Side-chain swaps in a minibinder for NosL

The target is the nitrous oxide reductase accessory protein NosL from Geomonas.

Target sequence: MFVAKFPGFAAEIRFGDGSSVHFDGAKDMFKYYLNLSRYAPGRKTADIGAVFVTDYYDLTKVNGLSAYYVMGSDVYGPMGRELIPFGSESKARDFRNDHRGTRIIRLRDVTPTLLNQLD

Starting binder sequence: SVEEAERALAKAIVADLETQLAIDKTKYMKRQYQAELAAGGGGNGALLEVLIANSEKKIVALQELQAKIRITIAALEVKLEEEIRKEEERQHQ

A model of the two together, with the target as the first chain:
Amino acid sequence: MFVAKFPGFAAEIRFGDGSSVHFDGAKDMFKYYLNLSRYAPGRKTADIGAVFVTDYYDLTKVNGLSAYYVMGSDVYGPMGRELIPFGSESKARDFRNDHRGTRIIRLRDVTPTLLNQLD
Amino acid sequence: SVEEAERALAKAIVADLETQLAIDKTKYMKRQYQAELAAGGGGNGALLEVLIANSEKKIVALQELQAKIRITIAALEVKLEEEIRKEEERQHQ
């Protein structure tokens, strides 16, 4: 069981009231994002002010709702299989080729079924 | 103990992830320098060649570090297995 944080995969959901939730990777962030009724009762998607993920190559914070994610690569996060985030499509394509990723996906492609495949 | 072995293994796994990140970032930067050089370098060809060579040295050093970390991980996996077996034997005495 991991107790150490690894900032290279850090993600965050920030609500309009200034509160925030932090995640060890995009996988768990999206599980939360897609099921607020379970994880944040009383909150709605409209209450979210910002979502941030960490670009894998340059380690900068980028908008998690517009980022590019590589799935199915040989790079594992601290909790196993992971969505690897990038601020640009070209970075995502480079990584997919270098690490044999299966897909580049966007927010609109993320479903609970897809996330369960990463478990 | 089982807990001590688990904690040590988790630390080594984090070190492996940090090293992989550094390798991948360095490889990515090297590929950007190579692409710029191939496109004519914009008058910076000698600098780009230095940056590429330095990237190659850094990648080798990081890969060597990662190999040592992975040897440590393998040893800790064995140690964890041993600690689990010891705990099972103690419970049956």

Nothing here was measured experimentally; all structures and effects on binding are computational predictions.

(1) The binder swap E6D is expected to help. E6, in the first helix, has no steady contact with the target, whereas D6 packs against target F2. Aspartate keeps the charge on a shorter side chain, which may sit more easily beside the target's N-terminal loop. The swap is carried forward.

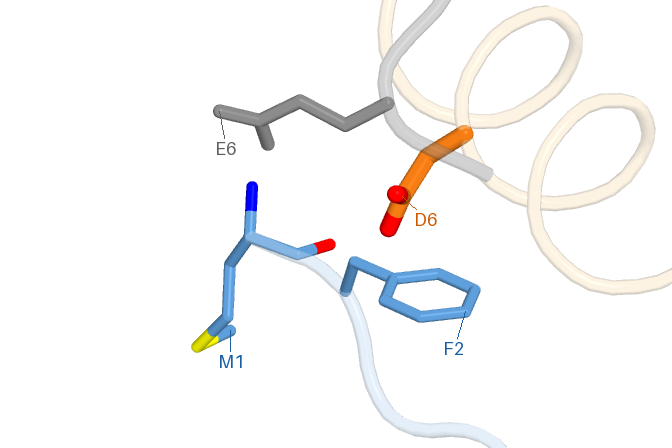
E6D beside target M1 and F2, with the old side chain in gray, the new one in orange and target residues in blue. Here and below, any dashes link polar atoms that lie close in one sampled model; the text follows the consensus of the predictions, so the two can differ.

(2) Together, L9Q, L21I and K27E are expected to hurt badly. Binder L21 packs against target F6, Y56 and L59, K27 grazes target D98, and L9 has no lasting contact. The variant cannot be placed reliably on the target and is dropped. Isoleucine's branching could disturb the packing, or glutamate could repel D98, but these effects cannot be separated.

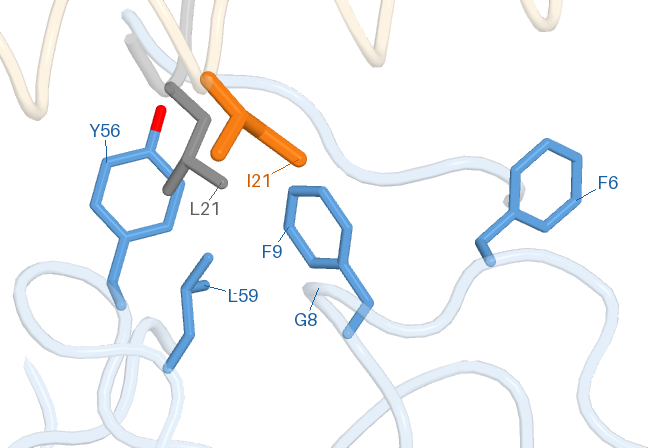
L21I with target F6, Y56 and L59.

(3) With D24L, predicted binding suffers greatly. Binder D24 packs against target Y56 and H99 and hydrogen-bonds to both, although it lies near the like-charged target D98. Leucine removes that repulsion but cannot form the bonds, and the variant's position becomes uncertain. The bonds seem to outweigh the charge clash, and D24 stays.

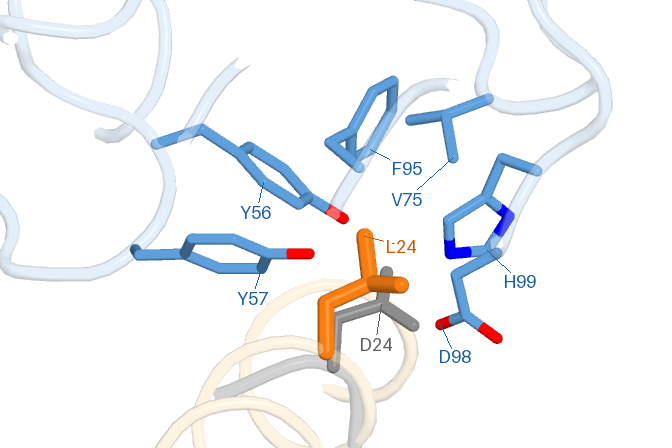
D24L, laid onto the earlier design's pose, with target Y56, D98 and H99.

(4) V14Y is also expected to hurt severely. Binder V14 only brushes A4 and K5 in the target's N-terminal loop, and with tyrosine no dependable complex emerges. That light contact may conceal a space too tight for an aromatic ring. Valine is retained.

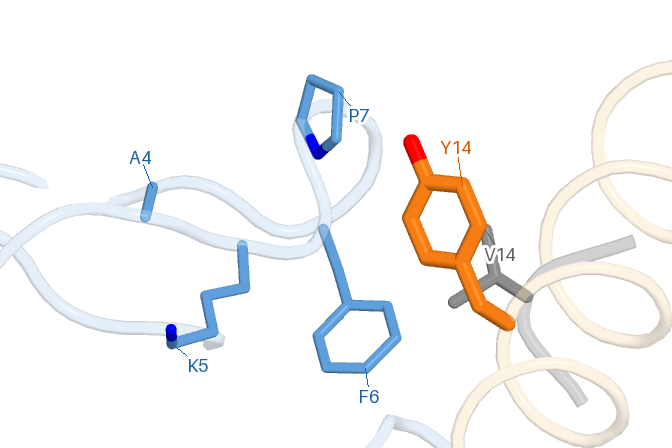
V14Y beside target A4, K5 and F6.

(5) A large loss is expected from D6F. Binder D6 rests against target F2, and although a phenylalanine might in principle stack there, the variant has no well-defined binding position. The end of the target's chain may favor a small polar neighbor. The design keeps D6.

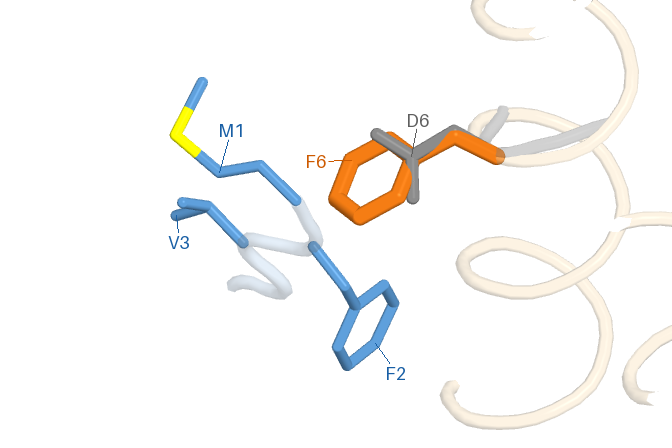
D6F, laid onto the earlier design's pose, with target M1, F2 and V3.

(6) D24M is expected to hurt heavily and is discarded. Methionine is more flexible than leucine, but it is no substitute for the binder aspartate's hydrogen bonds to target Y56 and H99, and placement is again unreliable. Nonpolar packing alone appears insufficient here.

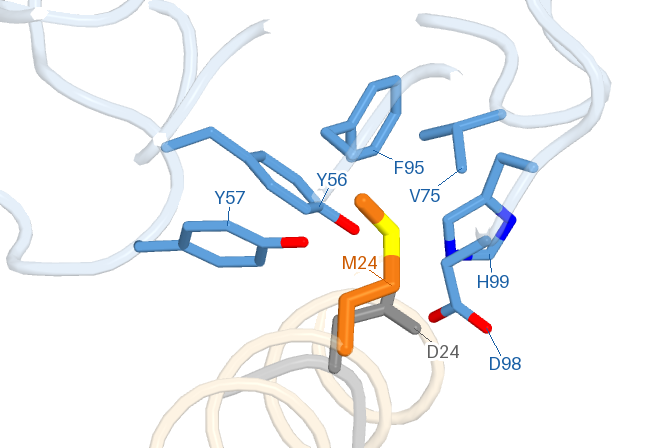
D24M, laid onto the earlier design's pose, with target Y56, D98 and H99.

(7) For A10L, the expected harm is large. Binder A10 packs against target F2 with just a methyl group, and the leucine variant finds no convincing position. The larger side chain probably takes up room that F2 needs against the helix, so alanine remains.

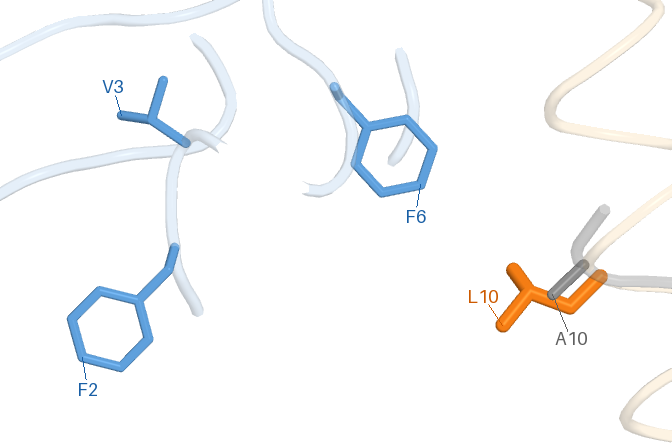
A10L with target F2, V3 and F6.

(8) The combination L17F, Q20E and R31K is expected to hurt greatly. Binder L17 packs against target F6 and P78, Q20 skims target Y56 and H99, and R31 hydrogen-bonds to target Y57 and forms salt bridges with D94 and D98. The variant's interface cannot be modelled with confidence, and it is dropped. Extra bulk, an added negative charge and the loss of arginine's broad bonding group are all possible causes.

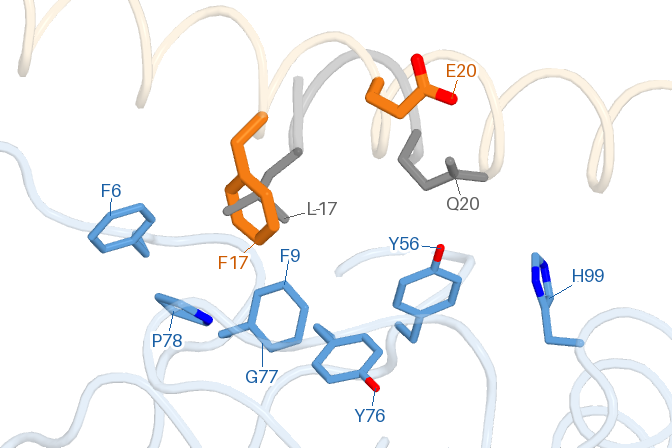
L17F and Q20E with target F6, Y56, P78 and H99.

(9) D24N is expected to hurt sharply. Asparagine has nearly the shape of the binder's aspartate and can hydrogen-bond, yet the complex becomes uncertain. Taken with the leucine and methionine variants, this suggests that target Y56 and H99 need the charged carboxylate, whose oxygens are both strong acceptors. D24 is kept.

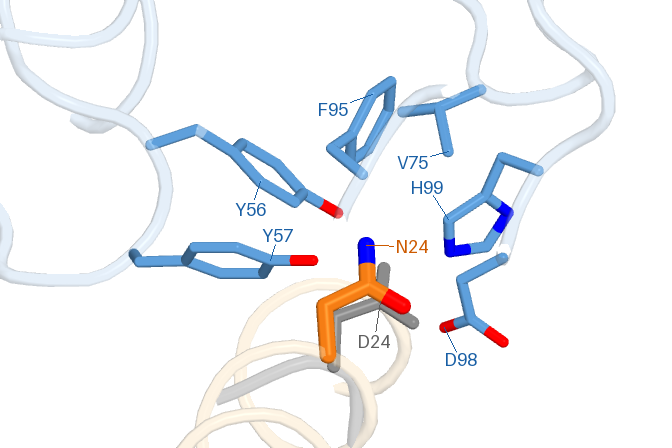
D24N, laid onto the earlier design's pose, with target Y56, D98 and H99.

(10) Predicted binding falls steeply with K27Y, which is not adopted. Binder K27 makes only glancing contact with target D98, too little to explain why the variant has no reliable position. One possibility is that a positive charge offsets the closeness of binder D24 to D98; the earlier variant containing K27E also lacks that charge.

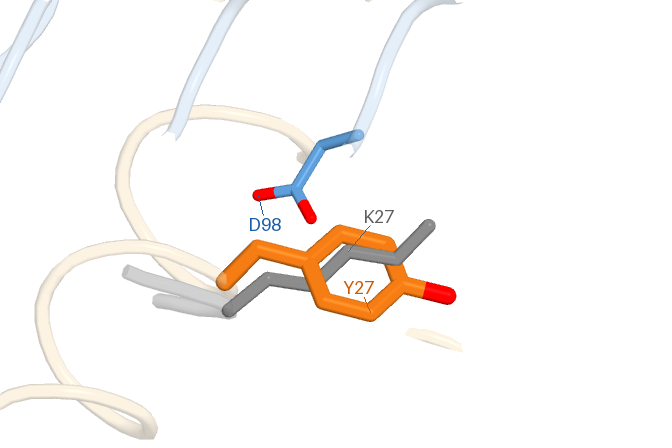
K27Y near target D98.

(11) E18L, D24V and R31M together are expected to hurt badly. Binder E18 packs against target F6, D24 bonds to target Y56 and H99, and R31 pairs with target D94 and D98. All become nonpolar, and no trustworthy complex results. Losing D24 could be enough, given the single swaps there, but blame cannot be assigned. The variant is set aside.

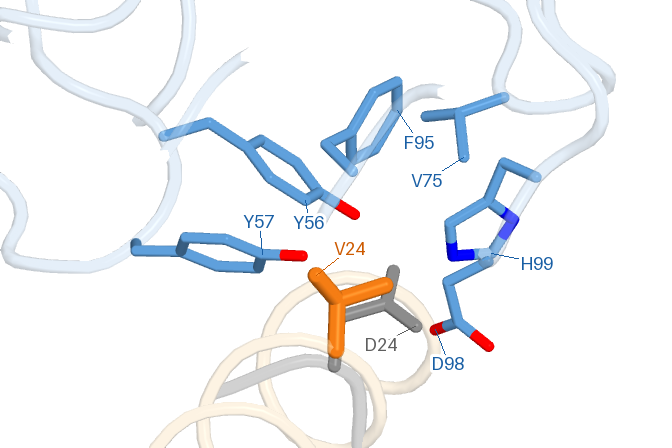
D24V, laid onto the earlier design's pose, with target Y56, D98 and H99.

(12) L21H is expected to help and joins E6D in the best design so far. Histidine preserves the binder leucine's packing against target F6, Y56 and L59 and adds a hydrogen bond to the backbone of Y56. A ring with polar nitrogens seems well suited to a patch that mixes hydrophobic side chains with exposed backbone. Nearby, binder K25 gains a hydrogen bond to the target Y57 backbone and a salt bridge with D58, while binder K27 gains a salt bridge with target D98.

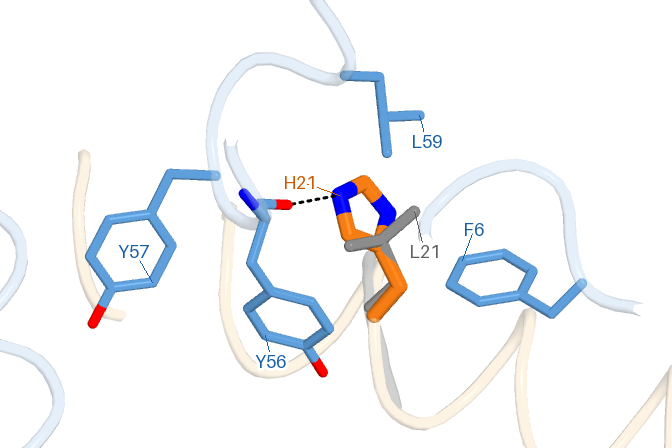
L21H with target F6, Y56, Y57 and L59.

(13) D6Q, A10N and E18L are expected to hurt in combination and are not kept. Binder D6 now packs against target M1 and hydrogen-bonds to the F2 backbone, and A10 packs against F2; neither replacement holds a steady contact. L18 still meets target F6, as E18 does. Binder R7 and I13 also lose their packing on target F2 and A4, respectively, and binder K25 loses its bond to target Y57. The pattern suggests a loosened hold on the N-terminal loop, though no swap is isolated.

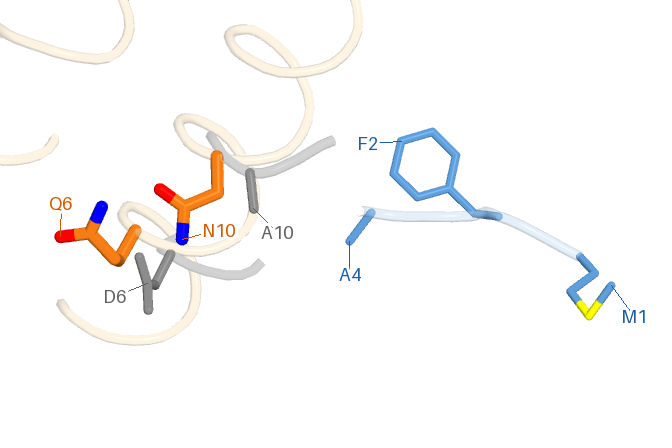
D6Q and A10N with target M1, F2 and A4.

(14) V14T is expected to make little difference. Binder V14 by now packs against target A4, whereas the similarly sized threonine only grazes A4 and K5. Binder H21 gains a hydrogen bond to the target Y57 backbone, perhaps balancing the lighter packing. The best design so far keeps valine.

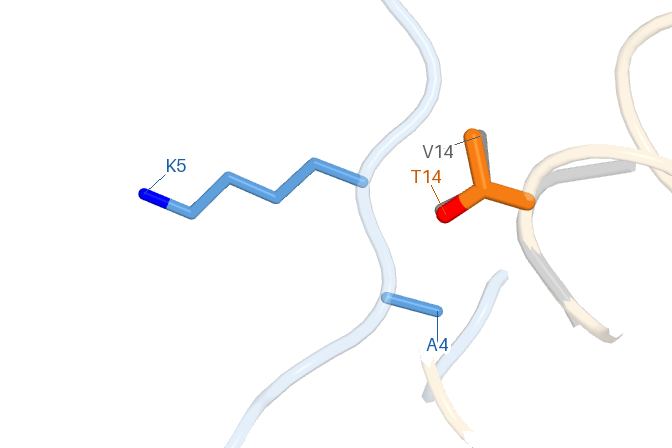
V14T beside target A4 and K5.

(15) Combining V14T with L17M and E56K is expected to help, and all three are carried forward. Binder T14 trades valine's packing on target A4 for a hydrogen bond to the K5 backbone. M17 keeps leucine's contacts with target F6 and P78 and also reaches A4 and K5, plausibly because it is longer and more flexible. Binder position 56, in the second helix, has no steady target contact before or after, and binder K27 loses its salt bridge with target D98. Since V14T alone is neutral, the gain seems to need at least one companion swap; the contacts point toward M17 without proving it.

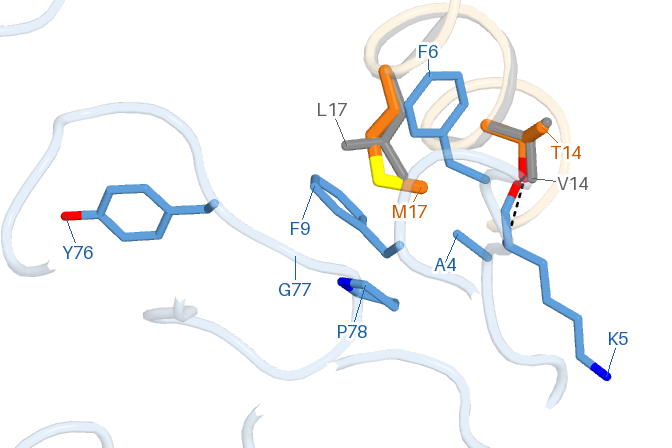
L17M and V14T with target A4, K5, F6 and P78.

(16) R31H is expected to hurt considerably. Binder R31 forms salt bridges with D94 and D98 on a target helix and packs against D98, while H31 makes only a hydrogen bond to D94. Histidine is shorter and mostly uncharged, so it probably cannot span or offset this acidic pair. Arginine stays.

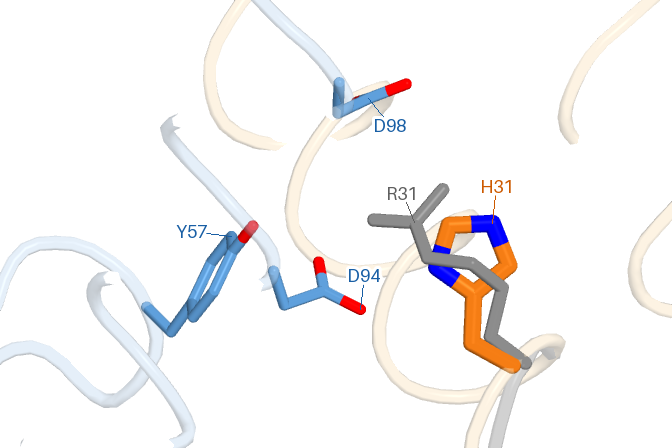
R31H with target Y57, D94 and D98.

(17) A plain loss is expected from Y28L, so tyrosine is retained. Binder Y28 packs against target Y57, K91 and D94, and leucine no longer reaches K91. Binder K25 also loses its packing and backbone bond with target Y57, which a restored salt bridge from binder K27 to target D98 does not appear to repay. The broad ring probably fills the space between loop and helix better.

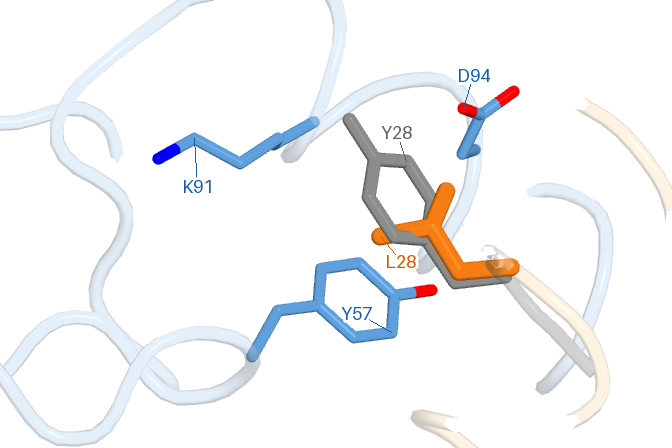
Y28L with target Y57, K91 and D94.

(18) T14D is expected to hurt greatly and is dropped. Binder T14 hydrogen-bonds to the target K5 backbone, whereas D14 packs against target F6 instead. Binder H21 picks up contact with target G8, but binder D6 loses its hold on target M1 and F2, suggesting a shifted interface. With valine and threonine tolerated and tyrosine and aspartate not, this position seems to need a small, uncharged side chain.

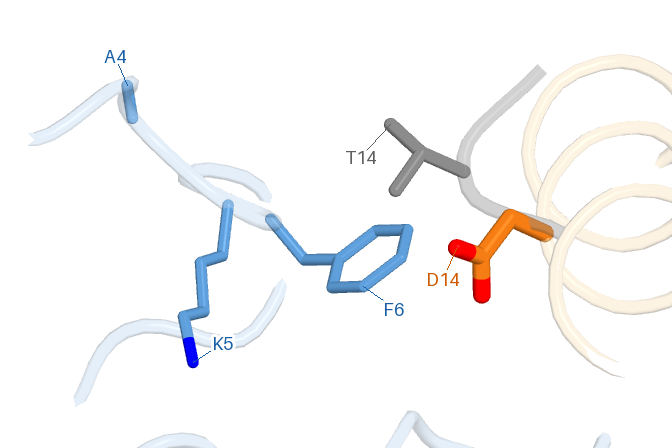
T14D with target A4, K5 and F6.

The best design overall is variant 15, which carries E6D, V14T, L17M, L21H and E56K. It is predicted to bind far better than the starting design, and its interface is modelled with confidence.

Final binder sequence: SVEEADRALAKAITADMETQHAIDKTKYMKRQYQAELAAGGGGNGALLEVLIANSKKKIVALQELQAKIRITIAALEVKLEEEIRKEEERQHQ

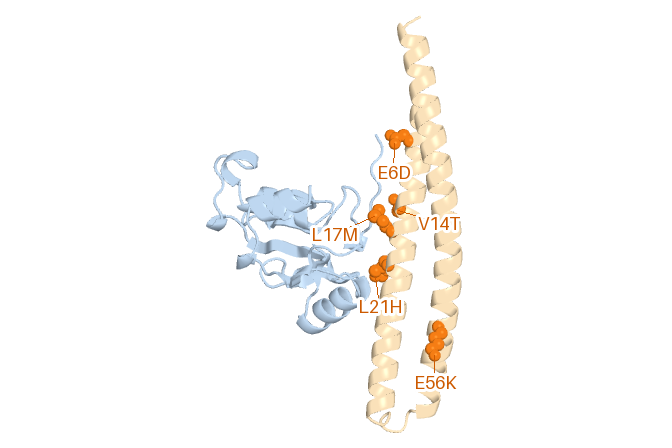
The final complex, with the target in pale blue, the binder in pale orange and side chains that differ from the start as orange spheres.

The predictions favor a binder whose first helix carries the interface. Along the target's N-terminal loop, they favor a short aspartate at binder position 6, alanine at 10, a small uncharged residue at 14 and a flexible hydrophobic one at 17, with supporting packing from binder R7, I13 and E18. In the middle, they favor histidine at 21 and lysine at 25 to bond with the backbone of the target's Y56–Y57 loop, and a carboxylate at 24 for target Y56 and H99. At the far end, they favor a broad aromatic ring at 28, arginine at 31 for target D94 and D98, and probably a positive charge at 27. They argue against bulk at binder positions 6, 10 and 14, a negative charge at 14, shorter side chains at 28 and 31, and every tested replacement of D24.